# Fitting a helical minibinder to an Ecp2 effector protein

A surface that mixes exposed hydrocarbon, charged side chains and glycine-rich loops poses a problem of competing chemistries. A partner must cover the nonpolar parts, compensate polar groups for the water they lose, and follow the contour of the backbone. Here that surface belonged to an Ecp2 effector protein domain-containing protein from Pleosporineae, and the partner was a 65-residue minibinder.

Target sequence, possibly one domain of the protein: MRYINVLAFTAAVSAIDIRGHDESHCRGNYVTWTNAQPDTCYGYNNGISYAFSFVAIPTNWAIQTRIYEGGQCSRESWTARSLGRDNICMGAEVNNRLYTGAGYGFNGKKRSEGVSSDSQDCVKPDLLTMADGQTYALEGIDEAELKTMFEYAFNGTTANEMPTAFDKHITQQ

Starting binder: GPFNNYYSREYKKMVYKRMRGFLKRLLKRLEDARERGDDDREEVQELKEEIEQLEKALREIAEQL

Computed backbone of the complex, before any changes:
């Protein structure tokens, strides 16, 4: 008898997830930073997103979400307040602008001078999800292979067009 | 437009490449919809608008390169 590990589906009471999307309105293929911590830069090398989403936000949290442009978290572009929402999509309304990083912090606390703008200090995503739901676990993949995966996923590629060399990284939903 | 002169040329080139890839995907979606006979659906009209806006953005950034 083979089981999917039940613990792999346990809902974490941890921090929010951040997603970087290749289409406006938080559609298309996306990467995920699971368990995103406050006051931390989430970005990936040479990565660009049309939109970022902040998901699974506890509705009793009061946070400011932030997206950046110009390379990783180097230039703050937009901010929003959670205001009791559990999901926020940030980006231009049409596919005419791209963003390079994201983060969040709690309202009412002094913003730490630590949303990093150093591209080498930004946290890399841990999942890649194609629009059809096919998901790759990215932990442990070397930088050259990651770059190639992202070049395919974010350059007009559908799940069926992804090289089968990446199939070993497919994770169960 | 959305890309002013203080953004680096390398950044603008990266954005241009990414927008071209996305445009290719949208044009294929439009072609597929036309082959199905769905050209008059509201979703296809939204797609045509997205393509037009993206083409405008590409022209604007190309003028700054």
């Amino acid at each position: 008898m083979r089981y999917i590990n039940v613990l792999a589906f346990t809902a974490a009471v941890s921090a929010i997830d951040i997603r970087g999307h290749d289409e406006s309105h938080c559609r298309g293929n996306y990467v995920t930073w699971t368990n995103a911590q406050p006051d931390t830069c989430y970005g990936y090398n040479n990565g660009i997103s049309y939109a970022f989403s902040f998901v699974a936000i506890p509705t009793n949290w009061a946070i400011q979400t932030r997206i950046y442009e110009g390379g990783q978290c180097s230039r703050e572009s937009w901010t929003a307040r959670s205001l009791g929402r559990d999901n926020i999509c940030m980006g231009a309304e049409v596919n005419n602008r791209l963003y390079t990083g994201a983060g969040y912090g709690f309202n009412g606390k002094k913003r730490s001078e630590g949303v990093s703008s150093d591209s080498q200090d930004c946290v890399k995503p841990d999942l890649l999800t194609m629009a059809d739901g096919q998901t790759y676990a990215l932990e442990g993949i070397d930088e050259a292979e990651l770059k190639t995966m992202f070049e395919y996923a974010f350059n007009g590629t559908t799940a069926n067009e992804m090289p089968t060399a990446f199939d070993k990284h497919i994770t169960q939903q | 437009g959305p890309f002013n002169n203080y953004y680096s040329r390398e950044y603008k080139k990266m954005v241009y490449k990414r927008m071209r890839g996305f445009l290719k995907r949208l044009l294929k979606r439009l072609e597929d919809a036309r082959e199905r006979g769905d050209d008059d659906r509201e979703e296809v009209q939204e797609l045509k608008e997205e393509i037009e806006q993206l083409e405008k953005a590409l022209r604007e950034i190309a003028e700054q390169l």

All structures and outcomes below were computed, and none was confirmed by experiment.

Initially, the binder's first helix lay across target I48, Y50 and L98 and reached the acidic D22 and E23. The preceding loop met target E69, G70 and R75, while the second helix touched target V94 and N96. Each round made substitutions in the template, the best binder so far, and they were carried forward only if the prediction improved.

## Round 1: V to M at position 15, R to S at position 41

Carrying these substitutions, the binder was predicted to attach far more firmly. In the first helix, V15 had touched only target L98, whereas M15 also reached I48, and binder Y11 gained contact with I48 too. Loop position 41 made no lasting contact in either form. Fuller coverage of the nonpolar patch was the likely explanation, although neither substitution was tested alone. This variant became the template.

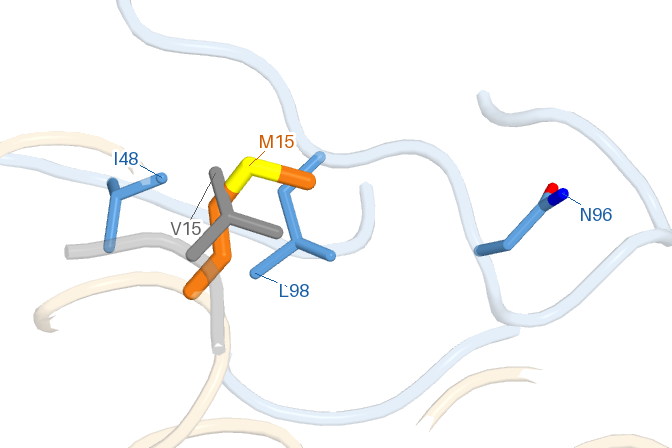
V to M at position 15, with the old side chain gray, the new one orange, and target I48, N96 and L98 blue. These views use one predicted model apiece and draw its polar contacts as dashes; a bond that most other predictions lack is treated as absent in the text.

## Round 2: Y to F at position 11, R to Q at position 25

Modelled binding moved sharply downward from the template. F11 still lay against target I48 and T100 but lacked the hydrogen bond to the G70 backbone. Neutral Q25 gave up the salt bridges to target D22 and E23. Either polar loss could have been responsible.

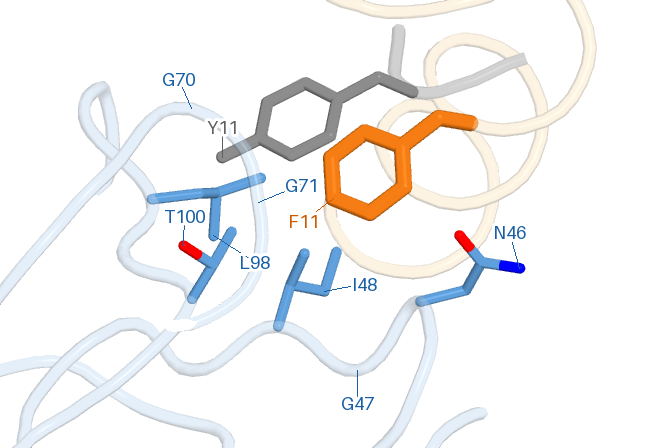
Y to F at position 11, among target N46, I48, G70 and T100.

## Round 3: R to N at position 18, F to N at position 22

Compared with the template, this binder showed a large loss of predicted affinity. R18 had rested on target I48, L98 and F154, and F22 on a patch including Y50. The small asparagines formed hydrogen bonds, both to target D22 among others, but covered less, and the binder shifted. The new bonds apparently could not repay the lost packing.

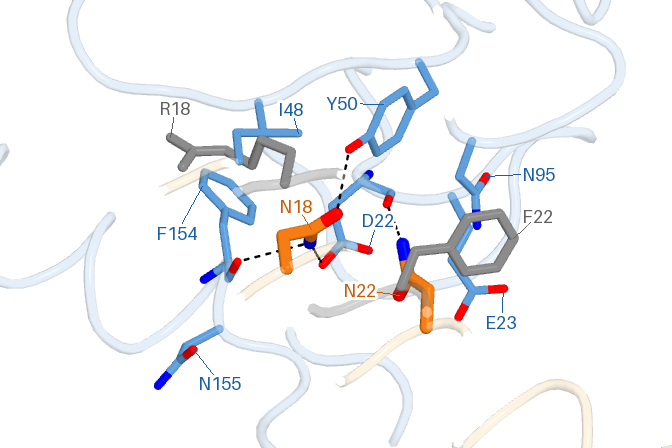
R to N at position 18 and F to N at position 22, near target D22, I48, Y50 and F154.

## Round 4: Y to T at position 11, A to H at position 57

The predicted effect was weaker binding. Short T11 only grazed target I48, abandoning G70 and T100. On the second helix, H57 merely brushed target N95 and N96, where alanine had sat against N96. The binder shifted, perhaps from too little reach at one site or too much bulk at the other.

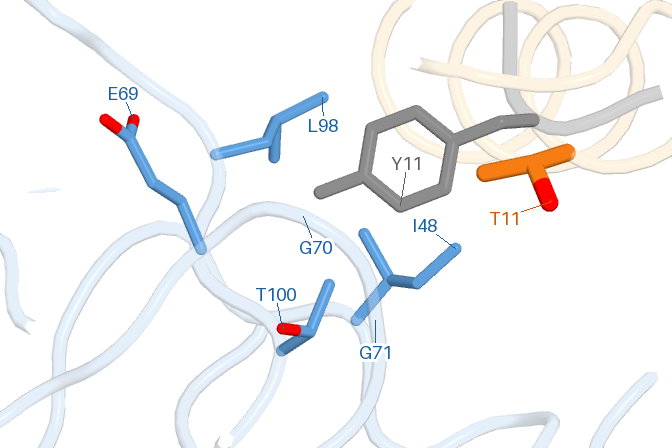
Y to T at position 11, beside target I48, G70 and T100.

## Round 5: K to R at position 17, R to L at position 29

This pair was expected to weaken binding greatly. The binder could not be placed reliably, so its new contacts were unknown. K17 had lacked a steady partner, whereas R29 had formed a salt bridge with target E23. Leucine cannot do so, which made it the likelier cause.

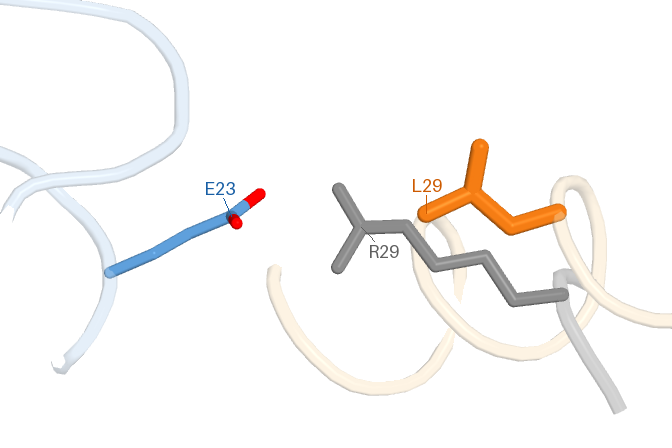
R to L at position 29, with target E23.

## Round 6: F to H at position 22, R to Y at position 25

Against the target, this variant performed far worse than the template in the prediction, and no dependable arrangement emerged. Histidine made the ring that had covered target Y50 more polar, and tyrosine removed the charge that had paired with target D22 and E23. Both plausibly contributed.

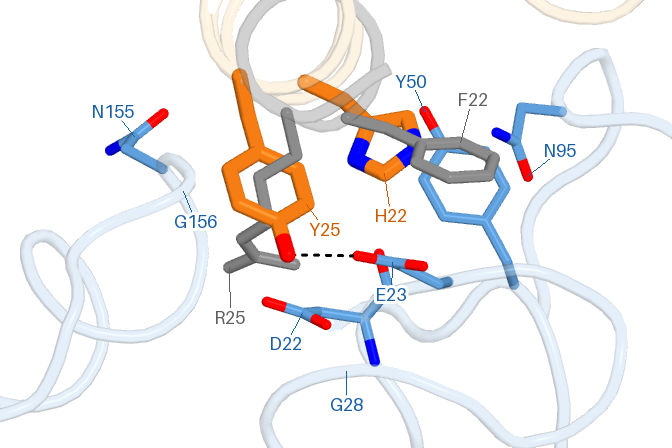
F to H at position 22 and R to Y at position 25, with target D22, E23 and Y50.

## Round 7: Y to M at position 11, R to V at position 18

With these substitutions, the binder was predicted to hold on more firmly. M11 left target I48 and G70 for N46 and G71, keeping T100, while binder Y7 took up a hydrogen bond to the G70 backbone. V18 kept target I48 and exchanged L98 and F154 for D22 and Y50. A flexible chain at 11 and a compact, uncharged one at 18 may have fitted this partly nonpolar surface better, though their shares could not be separated. Both entered the template.

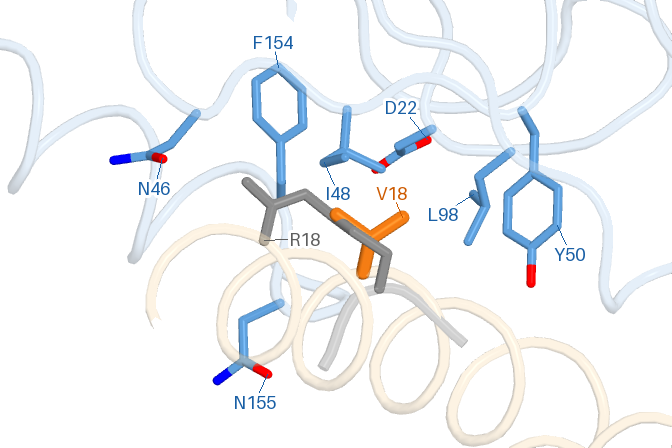
R to V at position 18, among target D22, I48, Y50, L98 and F154.

## Round 8: M to F at position 15, Q to H at position 53

Computed binding fell steeply relative to the new template. F15 touched target I48 and L98 just as methionine had, though a rigid ring might have fitted them less well. On the second helix, H53 leaned on target V94 and lost glutamine's hydrogen bond to the N95 backbone, while its neighbor L54 also left N95.

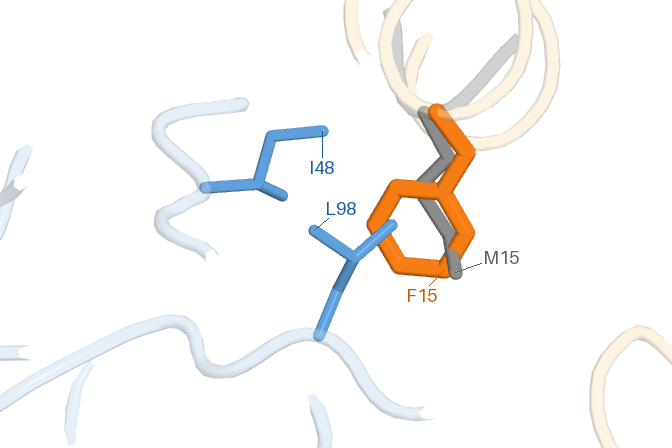
M to F at position 15, against target I48 and L98.

## Round 9: M to F at position 14, K to R at position 17

This binder showed essentially no change in predicted affinity. F14 added target F150 to methionine's partners I48, E151 and F154, and R17 lay on target E151 and N155 as lysine had. Binder V18 lost target I48, possibly offsetting any gain. The template was kept.

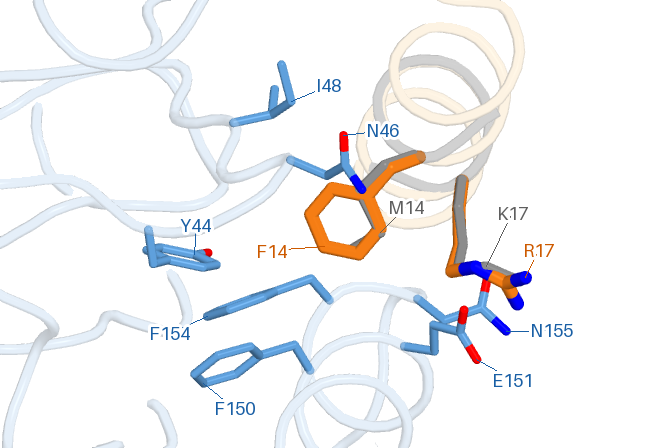
M to F at position 14 and K to R at position 17, near target F150, E151, F154 and N155.

## Round 10: K to S at position 17, G to N at position 21

The expected result was weaker binding. S17 traded lysine's packing on target E151 and N155 for a hydrogen bond to N155. G21 had only skimmed target N155 and G156; N21 pressed against them and bonded to the F154 backbone. Binder Y6, M11 and M14 each lost contact elsewhere, suggesting that filling this gap disturbed the seating of the helix.

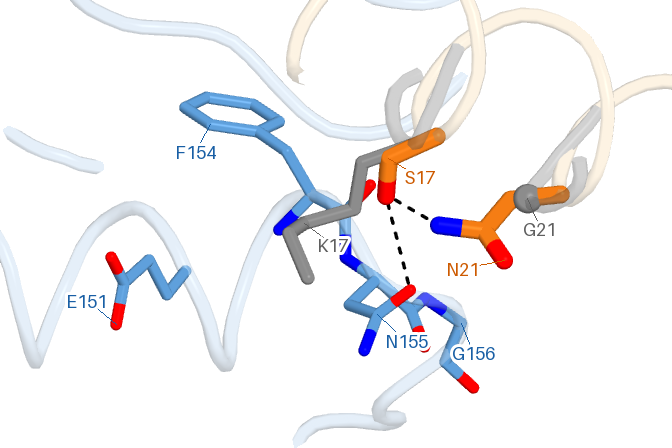
K to S at position 17 and G to N at position 21, beside target E151, F154, N155 and G156.

## Round 11: M to A at position 15, G to Q at position 21

These substitutions were expected to weaken binding severely. A15 scarcely reached target I48 and L98, which methionine had covered. Q21 added packing on target N155 and G156 and a backbone hydrogen bond, but binder V18 lost target I48. An underfilled nonpolar patch and crowding at position 21 were both reasonable suspects.

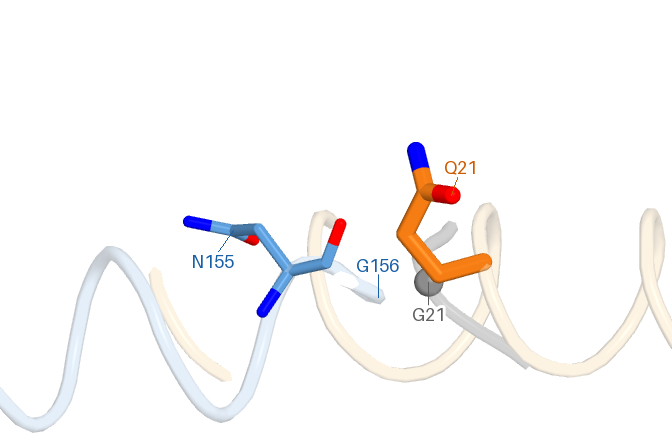
G to Q at position 21, with target N155 and G156.

## Round 12: Y to W at position 6, E to L at position 50

The modelled variant fared far worse than the template. In the binder's loop, Y6 had rested on target G70 and hydrogen-bonded to R75, while E50 in the second helix had just brushed target N95. Neither replacement held a contact, and the binder docked differently, perhaps because tyrosine had helped to locate the loop.

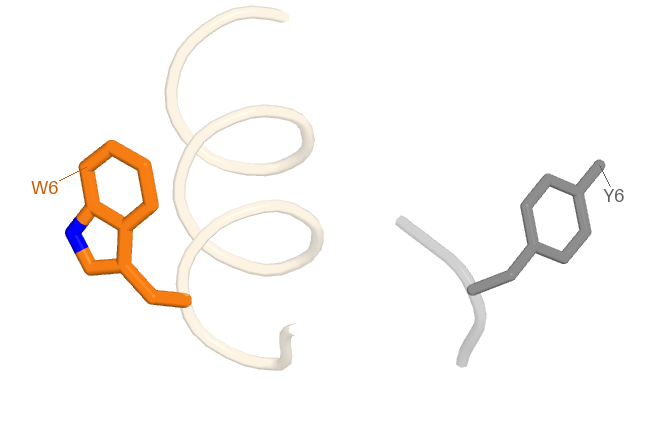
Y to W at position 6, with the old binder laid onto the new pose and no target residue near enough to draw.

## Round 13: K to T at position 24, L to Y at position 54

Carrying this pair, the binder was predicted to attach far less firmly, and its placement was uncertain. K24 had bonded to the backbone of target G156 and paired with E161, a role for which threonine lacks the length and charge. Tyrosine may also have been too large where L54 had met target N95.

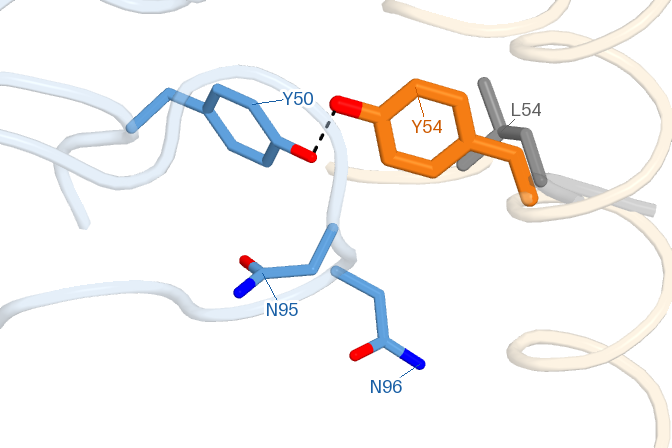
L to Y at position 54, with target Y50, N95 and N96.

## Round 14: M to N at position 15, Q to L at position 53

Per the model, binding dropped far below that of the template. N15 still touched target I48 and L98 but offered an amide to hydrocarbon. L53 moved onto target V94 and could not keep the hydrogen bond to N95. Each substitution seemed to bring the opposite polarity to what its site suited.

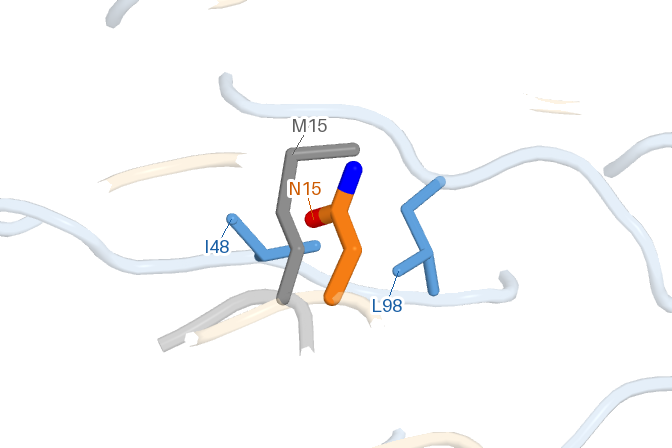
M to N at position 15, against target I48 and L98.

## Round 15: K to R at position 17, G to N at position 21

Relative to the template, this binder lost predicted affinity. R17 touched target E151 and N155 more lightly than lysine had. N21 made hydrogen bonds to target F154 and N155, yet binder M11, M14 and L54 lost packing. A local gain again appeared to cost fit elsewhere.

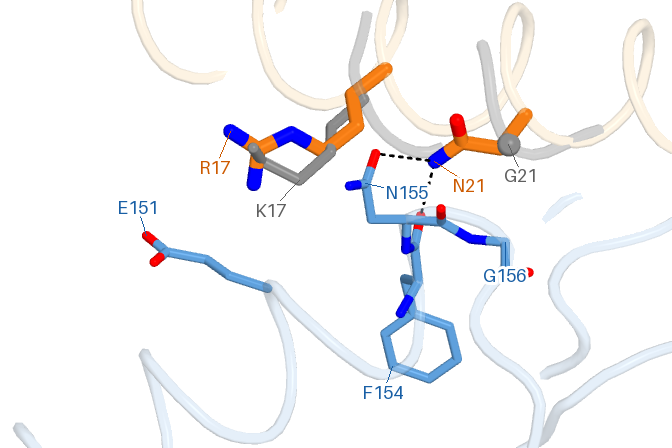
K to R at position 17 and G to N at position 21, beside target E151, F154, N155 and G156.

## Round 16: E to K at position 10, K to R at position 24

The computed effect was much weaker binding, and no trustworthy complex was obtained. E10 had only grazed target N46, and arginine preserved the charge with which K24 had engaged target E161. The old contacts did not explain so large a loss.

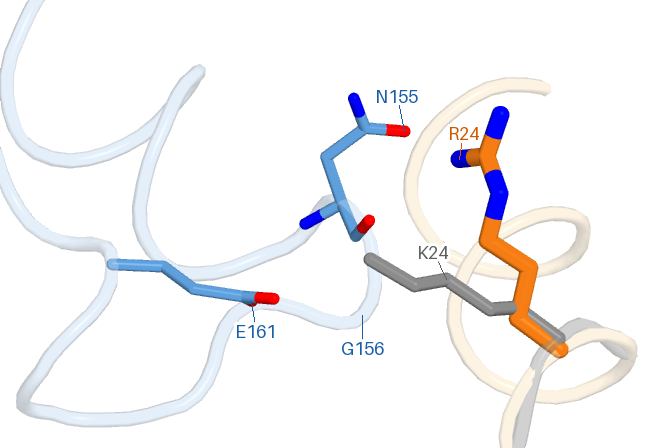
K to R at position 24, with the variant laid onto the earlier pose near target N155, G156 and E161.

## Round 17: K to Q at position 17, R to Y at position 29

These substitutions were expected to leave binding about as it was, and were not retained. Q17 kept target N155 and bonded to the backbones of E151 and F154, although binder M14 lost its packing. Y29 replaced the salt bridge to target E23 with a hydrogen bond and packing, and removed a positive charge near target R27. Unlike leucine, tyrosine could still offer E23 a polar partner, which may have sufficed.

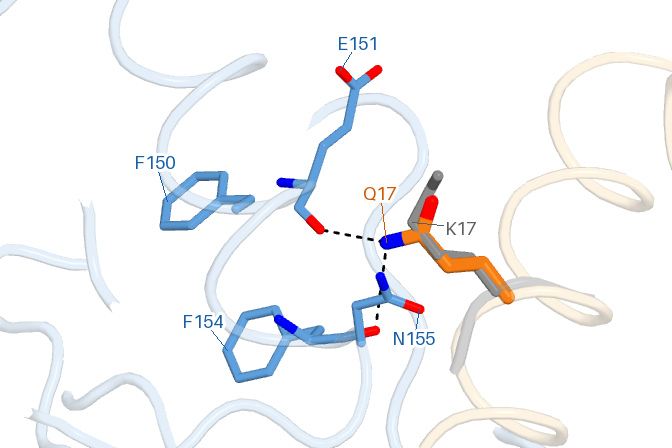
K to Q at position 17, near target F150, E151, F154 and N155.

## Round 18: P to Y at position 2, K to S at position 17

In the prediction, this variant performed on par with the template, which stayed in place. Loop position 2 moved from target N96 to R97, and S17 exchanged lysine's packing for hydrogen bonds to target F154 and N155. Tolerance of serine here pointed toward N21 as the liability in round 10.

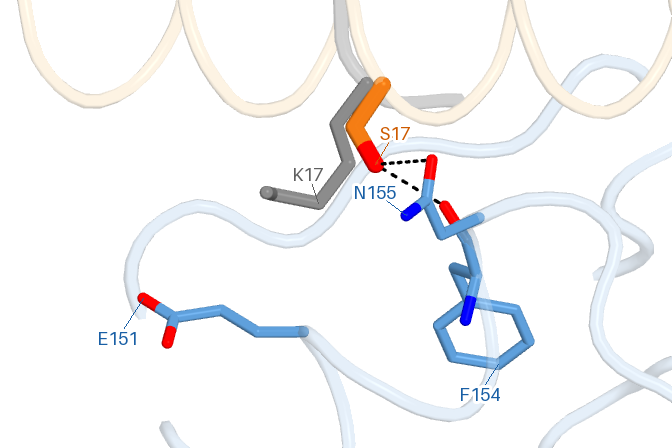
K to S at position 17, with target E151, F154 and N155.

## Round 19: R to E at position 9, G to N at position 21

With this pair, the binder was predicted to attach less firmly. Position 9 had no steady partner before or after. N21 again bonded to target F154 and N155, while binder M11, M14 and V18 each lost a contact, reinforcing the inference that the helix sat best without a side chain here.

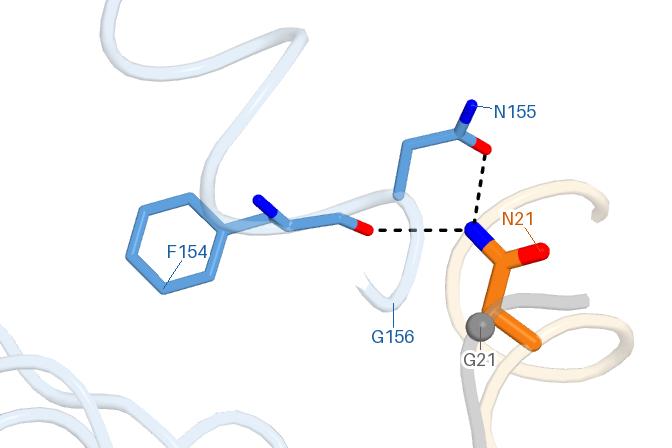
G to N at position 21, beside target F154, N155 and G156.

## The resulting design

The best design was the template from round 7, predicted to bind far better than the start. It carried Y to M at position 11, V to M at position 15, R to V at position 18 and R to S at position 41.

Final binder: GPFNNYYSREMKKMMYKVMRGFLKRLLKRLEDARERGDDDSEEVQELKEEIEQLEKALREIAEQL

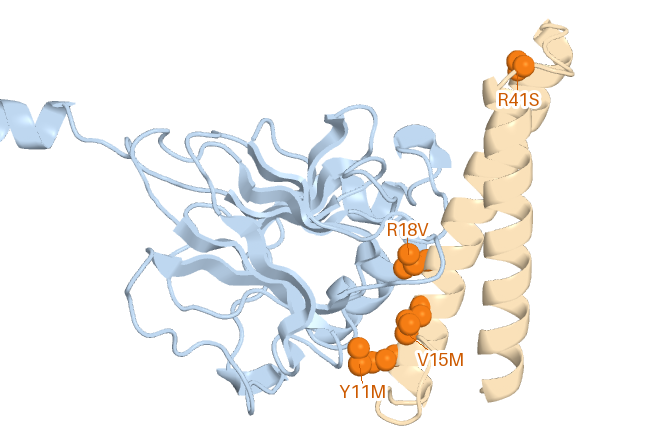
The final complex, with the target pale blue, the binder pale orange, and side chains that differ from the start as orange spheres.

## What this target wanted from a binder

Because substitutions came in pairs, these preferences remained inferences. The predictions favored a nonpolar face on the first helix: flexible methionine at 15 spanning target I48 and L98, methionine at 11 reaching target T100, and compact valine at 18 with phenylalanine at 22 over target Y50. Variants with a tiny, polar or aromatic residue at 15, or a more polar one at 22, were all predicted to fare badly.

Around that core, the predictions favored arginine at 25 for target D22 and E23, lysine at 24 for target G156 and E161, and a hydrogen-bond donor such as arginine or tyrosine at 29 for target E23. Tyrosine at 6, facing target R75, and glutamine at 53, facing target N95, also appeared worth keeping. Position 17 accepted several polar side chains, and position 14 accepted methionine or phenylalanine.

The predictions argued against removing the positive charges at 24 and 25, and against replacing glycine at 21, where amide side chains gained hydrogen bonds but consistently accompanied lost packing elsewhere and weaker computed binding.